The target is a cupin domain-containing protein from the TACK group of archaea. Its site is made mostly of loops, with some strand and helix residues, and is approached here by a 91-residue minibinder.

Target sequence: MWKIIRSRESNFESYGKGVAEIKRLMRQSSSEGRFEGLGLLKVPSNGIFPKHIHPEREEIYYVLSGSGILMIEDSEVNVSEGDAVYISGNVQHGLKNPSIKDLLVLYATAFK

Starting binder sequence: MKVKEDEEAIFLEFYFEKKMSFDEIRKIDLKMYNEIGERLKELGQDKLFMQIIFFEDGEVIVEIEIPKKEDEEINKKYEKIIEEVVNKYLN

Modelled complex:
């Protein structure tokens, strides 16, 4: 099976009690294998996407636009356009955007 | 518990006031995830996403997403199982 999902046919939706917006492109139903999802995450200026964990799920971020701070375990690390981040399952993580531009991140997830 | 759905998935959200630290929840989250997964697999559902989110105001949300099946009765059984297991571990 193969599938194309057109980003222009999808809309950003409120996510995390309104602290961020998400556009889900690939879903669990889109895959016959280990891929769980792929989409876009937008953290607005001065937004905080809170720390969270998800068991048995790996995640990659790729920063498409803007910059921000990755909160990962007890550390904070700057990220900017073009950076890629790998996050193992059960690693707590979140994002802060102290800048004036939206932080736009591609996320991809897979079940271990 | 709040139940939402879109065309492809069912979302269940469980709301708590923070009574447990992040470390305390981390000790039980894998056990809870595995128990839900085993019970759903027995009913033909092998895909399960779960995350636990810590908001600054002290609220904690357990969010669970599963793909919808065409049979609405099986979807309701999934919801009941998830509610039972989450309450077992967090209540």
């Amino acid at each position: 099976m193969w599938k194309i999902i057109r980003s222009r046919e999808s809309n950003f939706e409120s996510y995390g009690k309104g602290v961020a917006e998400i556009k889900r492109l690939m879903r669990q139903s889109s895959s016959e294998g280990r891929f769980e999802g792929l989409g876009l995450l937008k953290v607005p200026s001065n937004g905080i996407f809170p720390k969270h964990i998800h068991p048995e799920r790996e995640e990659i971020y790729y920063v498409l636009s803007g910059s921000g701070i990755l909160m990962i375990e007890d550390s904070e690390v700057n990220v900017s356009e073009g950076d890629a981040v790998y996050i193992s399952g059960n690693v707590q993580h979140g994002l802060k955007n102290p800048s004036i531009k939206d932080l736009l991140v591609l996320y991809a997830t897979a079940f271990k | 518990m709040k139940v939402k759905e879109d065309e492809e998935a069912i979302f269940l959200e469980f709301y708590f006031e923070k009574k447990m630290s992040f470390d305390e929840i981390r000790k039980i989250d894998l056990k809870m995830y595995n128990e839900i997964g085993e019970r759903l697999k027995e009913l033909g559902q092998d895909k399960l996403f779960m995350q636990i989110i810590f908001f600054e105001d002290g609220e904690v949300i357990v969010e669970i997403e599963i793909p919808k099946k065409e049979d609405e009765e099986i979807n309701k059984k999934y919801e009941k199982i998830i509610e039972e297991v989450v309450n077992k571990y967090l209540n």

All structures and outcomes here are computed predictions, untested by experiment. Each step applies swaps to the current lead, initially the starting binder.

Would you expect F22V, R26A and L30A, all in the binder's first helix, to destabilise the complex? No, predicted stability stays about the same, and the lead stands. The smaller side chains give up packing on target I53, Q92 and E56 and a salt bridge to E73. The pose shifts, and new contacts from the binder's third strand may compensate.

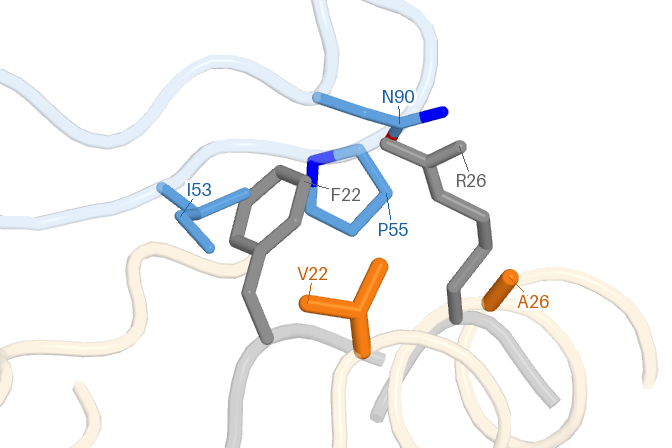
R26A and F22V near target I53, P55 and N90, with the old binder overlaid on the new pose (old side chains gray, new orange, target blue). Only one of the repeated predictions is pictured each time, with dashes for its possible hydrogen bonds; a bond that most other predictions lack is treated as absent in the text.

Were the binder to carry F22W in that helix, L48R in a loop and M50K in the third strand, how would it fare? Likely better, and this becomes the current lead. In a shifted pose, tryptophan extends the packing to target K51 and H52 and hydrogen-bonds to Q92. R48 reaches target F111 and the K112 backbone, while K50 pairs with E36. These gains seem to outweigh nearby positive charges on the target, though no swap can be credited alone.

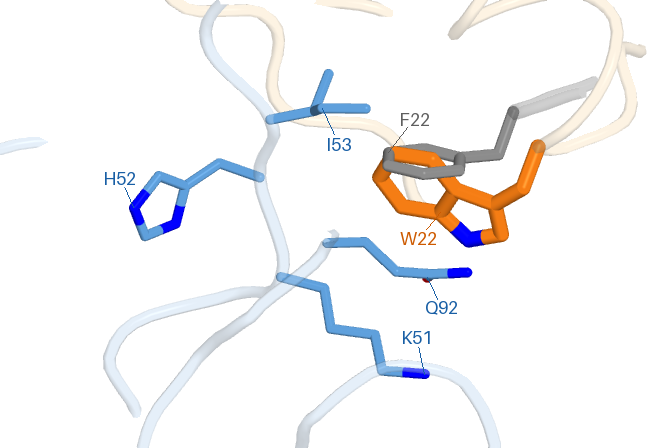
F22W beside target K51, H52, I53 and Q92.

D6V in a loop and F54R in the third strand: keep or toss? Either, as predicted binding is similar, so the lead stays. Valine replaces a salt bridge to target R27 with packing. Arginine leaves target F49 and P50 but still lies against H52 and hydrogen-bonds to Y15, so its length may make up for the missing ring.

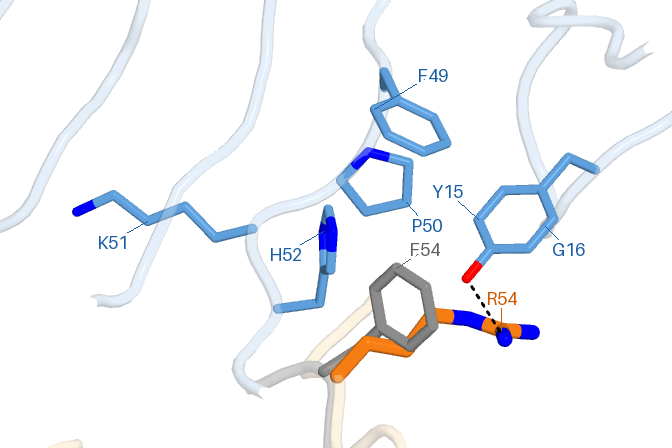
F54R among target Y15, F49, P50 and H52.

Would you expect W22V and D29N in the first helix, with F54W, to destabilise the complex? No, stability is likely similar, and the lead holds. V22 retains only target Q92, and N29 trades packing on I53 for a hydrogen bond to N90. W54 spreads onto target Y15, G16 and K17, perhaps offsetting the loss at position 22.

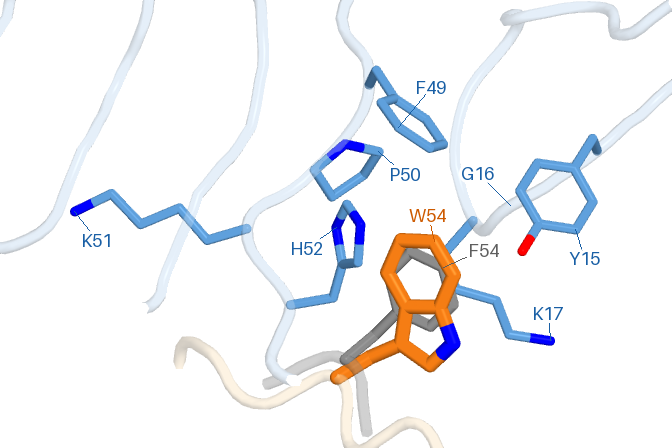
F54W among target Y15, G16, K17, F49, P50 and H52.

How would a binder with the loop swap K47N and with F54I fare against the current lead? Likely worse, so both are dropped. K47 only grazes target Q28, leaving asparagine little to lose. Isoleucine keeps target H52 but loses F49 and P50, which suggests that hydrophobicity without reach is not enough here.

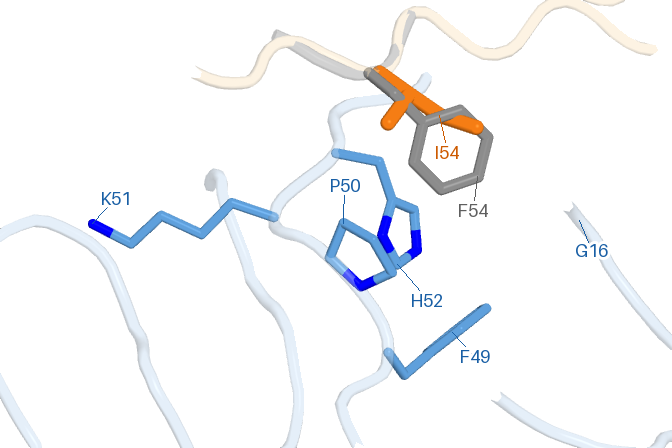
F54I near target F49, P50 and H52.

E8D in a loop and I52V in the third strand: keep or toss? Either; the prediction is level, and the lead is unchanged. Each side chain loses a carbon but keeps its role. Aspartate still pairs with target R27 and hydrogen-bonds to S29, and valine still rests on H52.

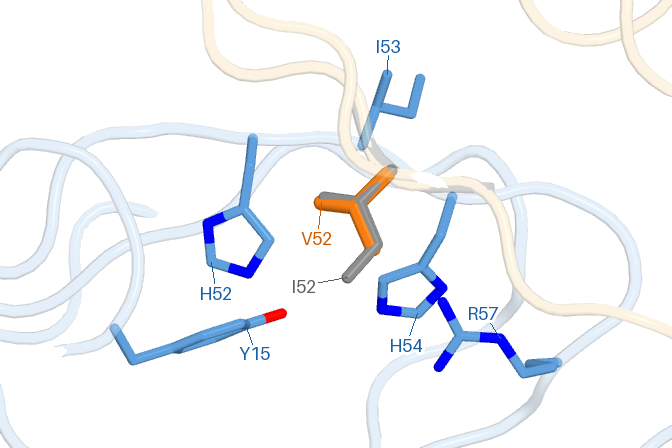
I52V near target H52, I53 and H54.

Would you expect E7R in a loop, L30F in the first helix and E56N in the third strand to destabilise the complex? No, modelled stability is about the same, and none is adopted. The old residues at most brush target P50, P55 and E56, and their replacements make no lasting contact. Salt bridges to target R27 and E36 lapse elsewhere without evident cost.

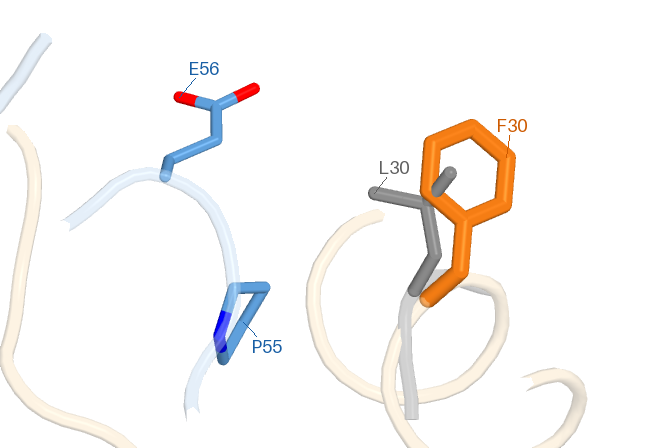
L30F near target P55 and E56.

With I25T and D29V in its first helix, how would the binder fare? Likely on par with the current lead, which remains. Threonine skims target I53 as isoleucine does. Valine packs on target I53 and P55 like aspartate, so that packing apparently needs no negative charge.

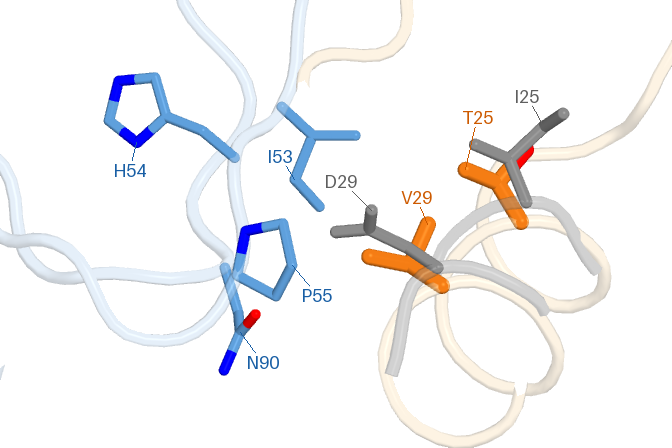
D29V and I25T near target I53, H54, P55 and N90.

F54H and E56I, both in the third strand: keep or toss? Toss; predicted binding worsens. I56 gains packing on target K17 and P50, but H54 holds only target H52, losing F49 and P50. This echoes isoleucine at position 54 and hints that the smaller, more polar ring covers too little of the patch.

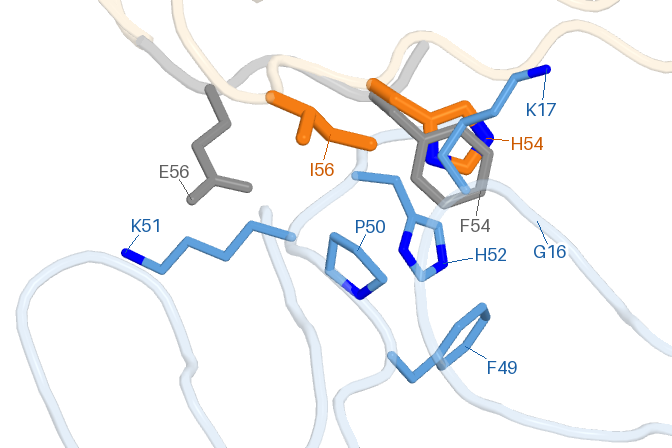
F54H and E56I near target K17, F49, P50 and H52.

Would you expect E8D, Y33I in the first helix and R48V to destabilise the complex? Yes, it is predicted to be far less stable, and the swaps are discarded. The pose moves, and D8 turns to target K3. I33 loses tyrosine's packing on target P55 and E56, and V48 loses arginine's hold on Q28, F111 and K112. Since E8D was tolerated earlier, suspicion falls on the other two.

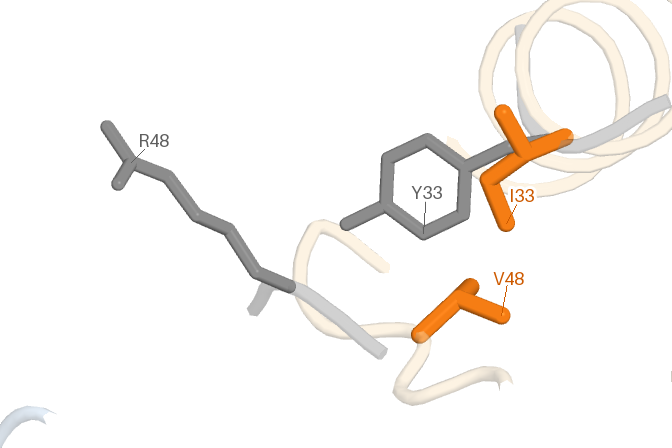
R48V and Y33I with the old binder overlaid on the new pose and no target residue near enough to draw.

Were the binder to carry R48L, K50M and F54W, how would it compare with the current lead? Likely far worse, so the lead stays. Leucine cannot make arginine's side-chain hydrogen bonds, and methionine cannot form lysine's salt bridge to target E36. The pose shifts, leaving W54 only glancing off target K51 and Q92. Tryptophan fitted there before, so undoing the basic pair is the likelier cause.

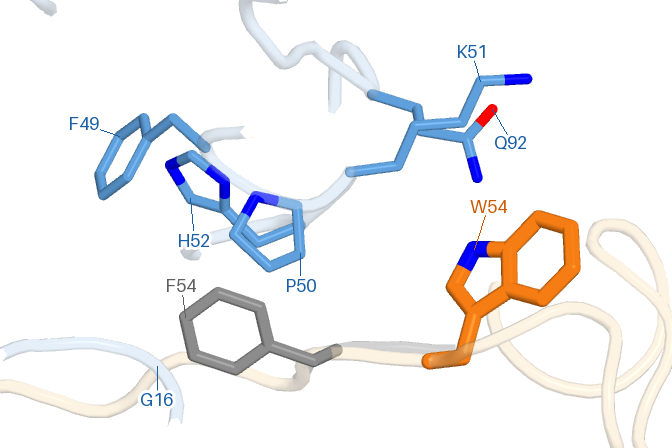
F54W near target F49, P50, K51, H52 and Q92.

E8Y and K47R in the loops, with I53L in the third strand: keep or toss? Toss; binding is predicted to weaken. Tyrosine packs on target S29 but forfeits the hydrogen bond to it and the salt bridge to R27. R47 adds hydrogen bonds to the target backbone at Q28 and S31, and L53 preserves backbone pairing with target I53. The polar losses at position 8 are a plausible, unproven cause.

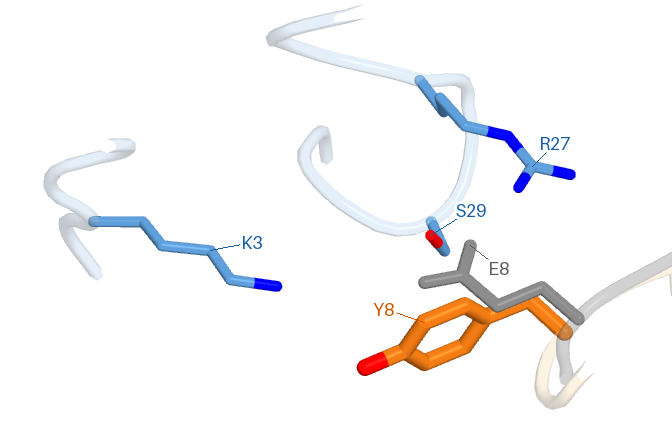
E8Y near target K3, R27 and S29.

Would you expect A9I and F11W, in the second strand, to destabilise the complex? No, stability is likely unchanged, and the lead carries on. Isoleucine packs on target R27, while tryptophan loses phenylalanine's faint contact with R24 and R27. Binder E8 stops packing on R27 and E65 loses its salt bridge to it, so the changes may cancel.

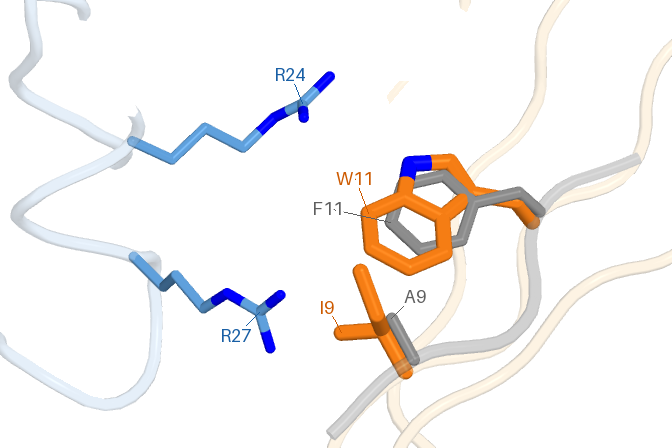
A9I and F11W near target R24 and R27.

How would the binder fare with E8D and W22F? Likely worse than the current lead, so neither is kept. D8 holds target S29 but loses R27. Phenylalanine packs on target I53, E73 and Q92, giving up K51, H52 and the hydrogen bond to Q92. Yet D8 and even V22 appeared in level designs, so the cost may depend on the accompanying swaps.

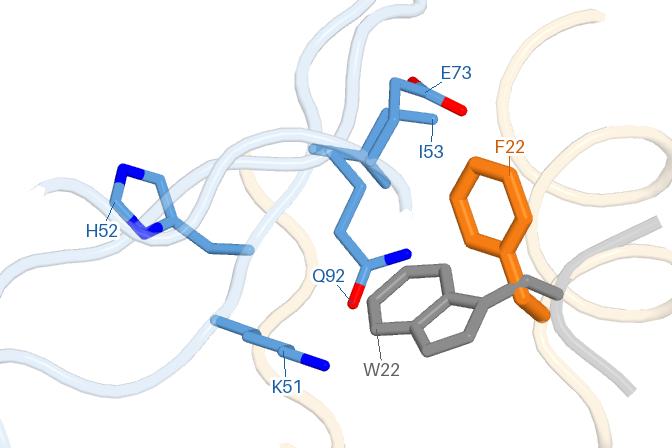
W22F among target K51, H52, I53, E73 and Q92.

R26K in the first helix and L90F in the second: keep or toss? Keep; predicted binding improves, making this the current lead. Lysine preserves the salt bridge to target E73 and the packing on I53 and N90, while F90 has no steady target contact. Binder D29 and L30 now engage target N90, so the helix may sit more snugly, though either swap could be responsible.

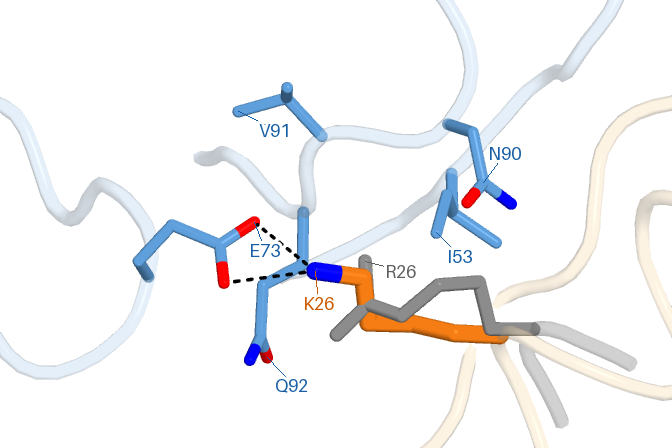
R26K beside target I53, E73, N90 and Q92.

Would you expect A9S in the second strand, with L30V and G37D in the first helix, to destabilise the complex? No, it is likely stabilised, and all three enter the current lead. Serine's hydroxyl hydrogen-bonds to target R27, although binder E8 loses its salt bridge there. Valine keeps the packing on target N90. D37 makes no steady target contact, but replacing glycine could firm up the helix. The individual contributions are unresolved.

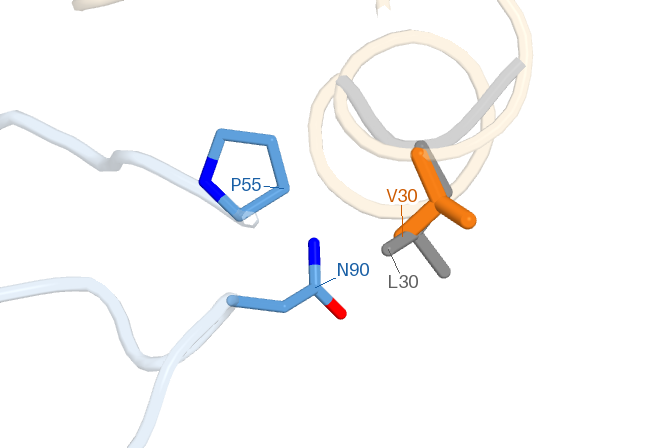
L30V near target P55 and N90.

Were the binder to carry E13N in the second strand, plus I25K and D29N, how would it fare? Likely far worse, and the lead is retained. Position 13 stays clear of the target, and K25 grazes target Q92 instead of I53. N29 keeps its hydrogen bond to target N90 but loses H54, while binder W22 slips off H52. These modest changes do not explain so large a drop, especially as D29N was tolerated earlier.

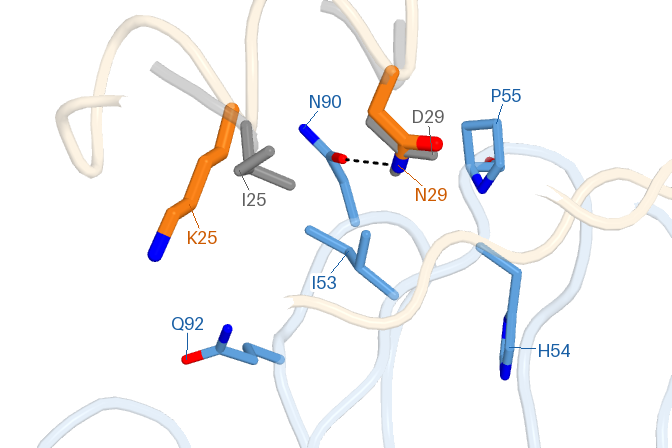
D29N and I25K near target I53, H54, P55, N90 and Q92.

The best design overall carries A9S, F22W, R26K, L30V, G37D, L48R, M50K and L90F. It is predicted to bind far better than the starting binder, with a confidently modelled interface.

Its sequence: MKVKEDEESIFLEFYFEKKMSWDEIKKIDVKMYNEIDERLKELGQDKRFKQIIFFEDGEVIVEIEIPKKEDEEINKKYEKIIEEVVNKYFN

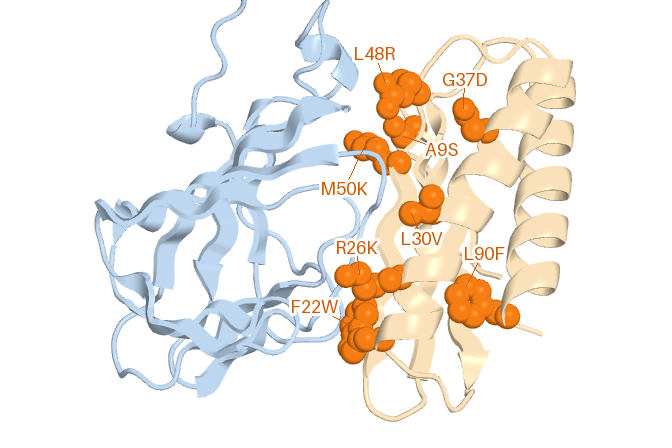
The final complex, with the target pale blue, the binder pale orange and side chains changed from the start as orange spheres.

The predictions favor a binder whose third strand pairs with the target backbone at K51 and I53. Binder position 54 suits a large, far-reaching side chain, such as phenylalanine over target F49, P50 and H52. Just before it, the favored pair is R48, reaching target Q28, F111 and K112, and K50, pairing with E36.

Along the binder's first helix, the predictions favor tryptophan at 22 against target K51, H52, I53 and Q92, lysine at 26 facing E73, D29 and V30 beside N90, and tyrosine at 33 over P55 and E56. Around target R27 and S29, they favor acidic or hydrogen-bonding side chains at binder positions 6, 8, 9 and 65, though individual salt bridges there appear dispensable.

What they disfavor, always judged from combined swaps, is isoleucine or histidine at binder position 54, hydrophobic replacements for R48 and K50, and a shortened side chain at 33. Tyrosine at 8 and lysine at 25 also warrant caution.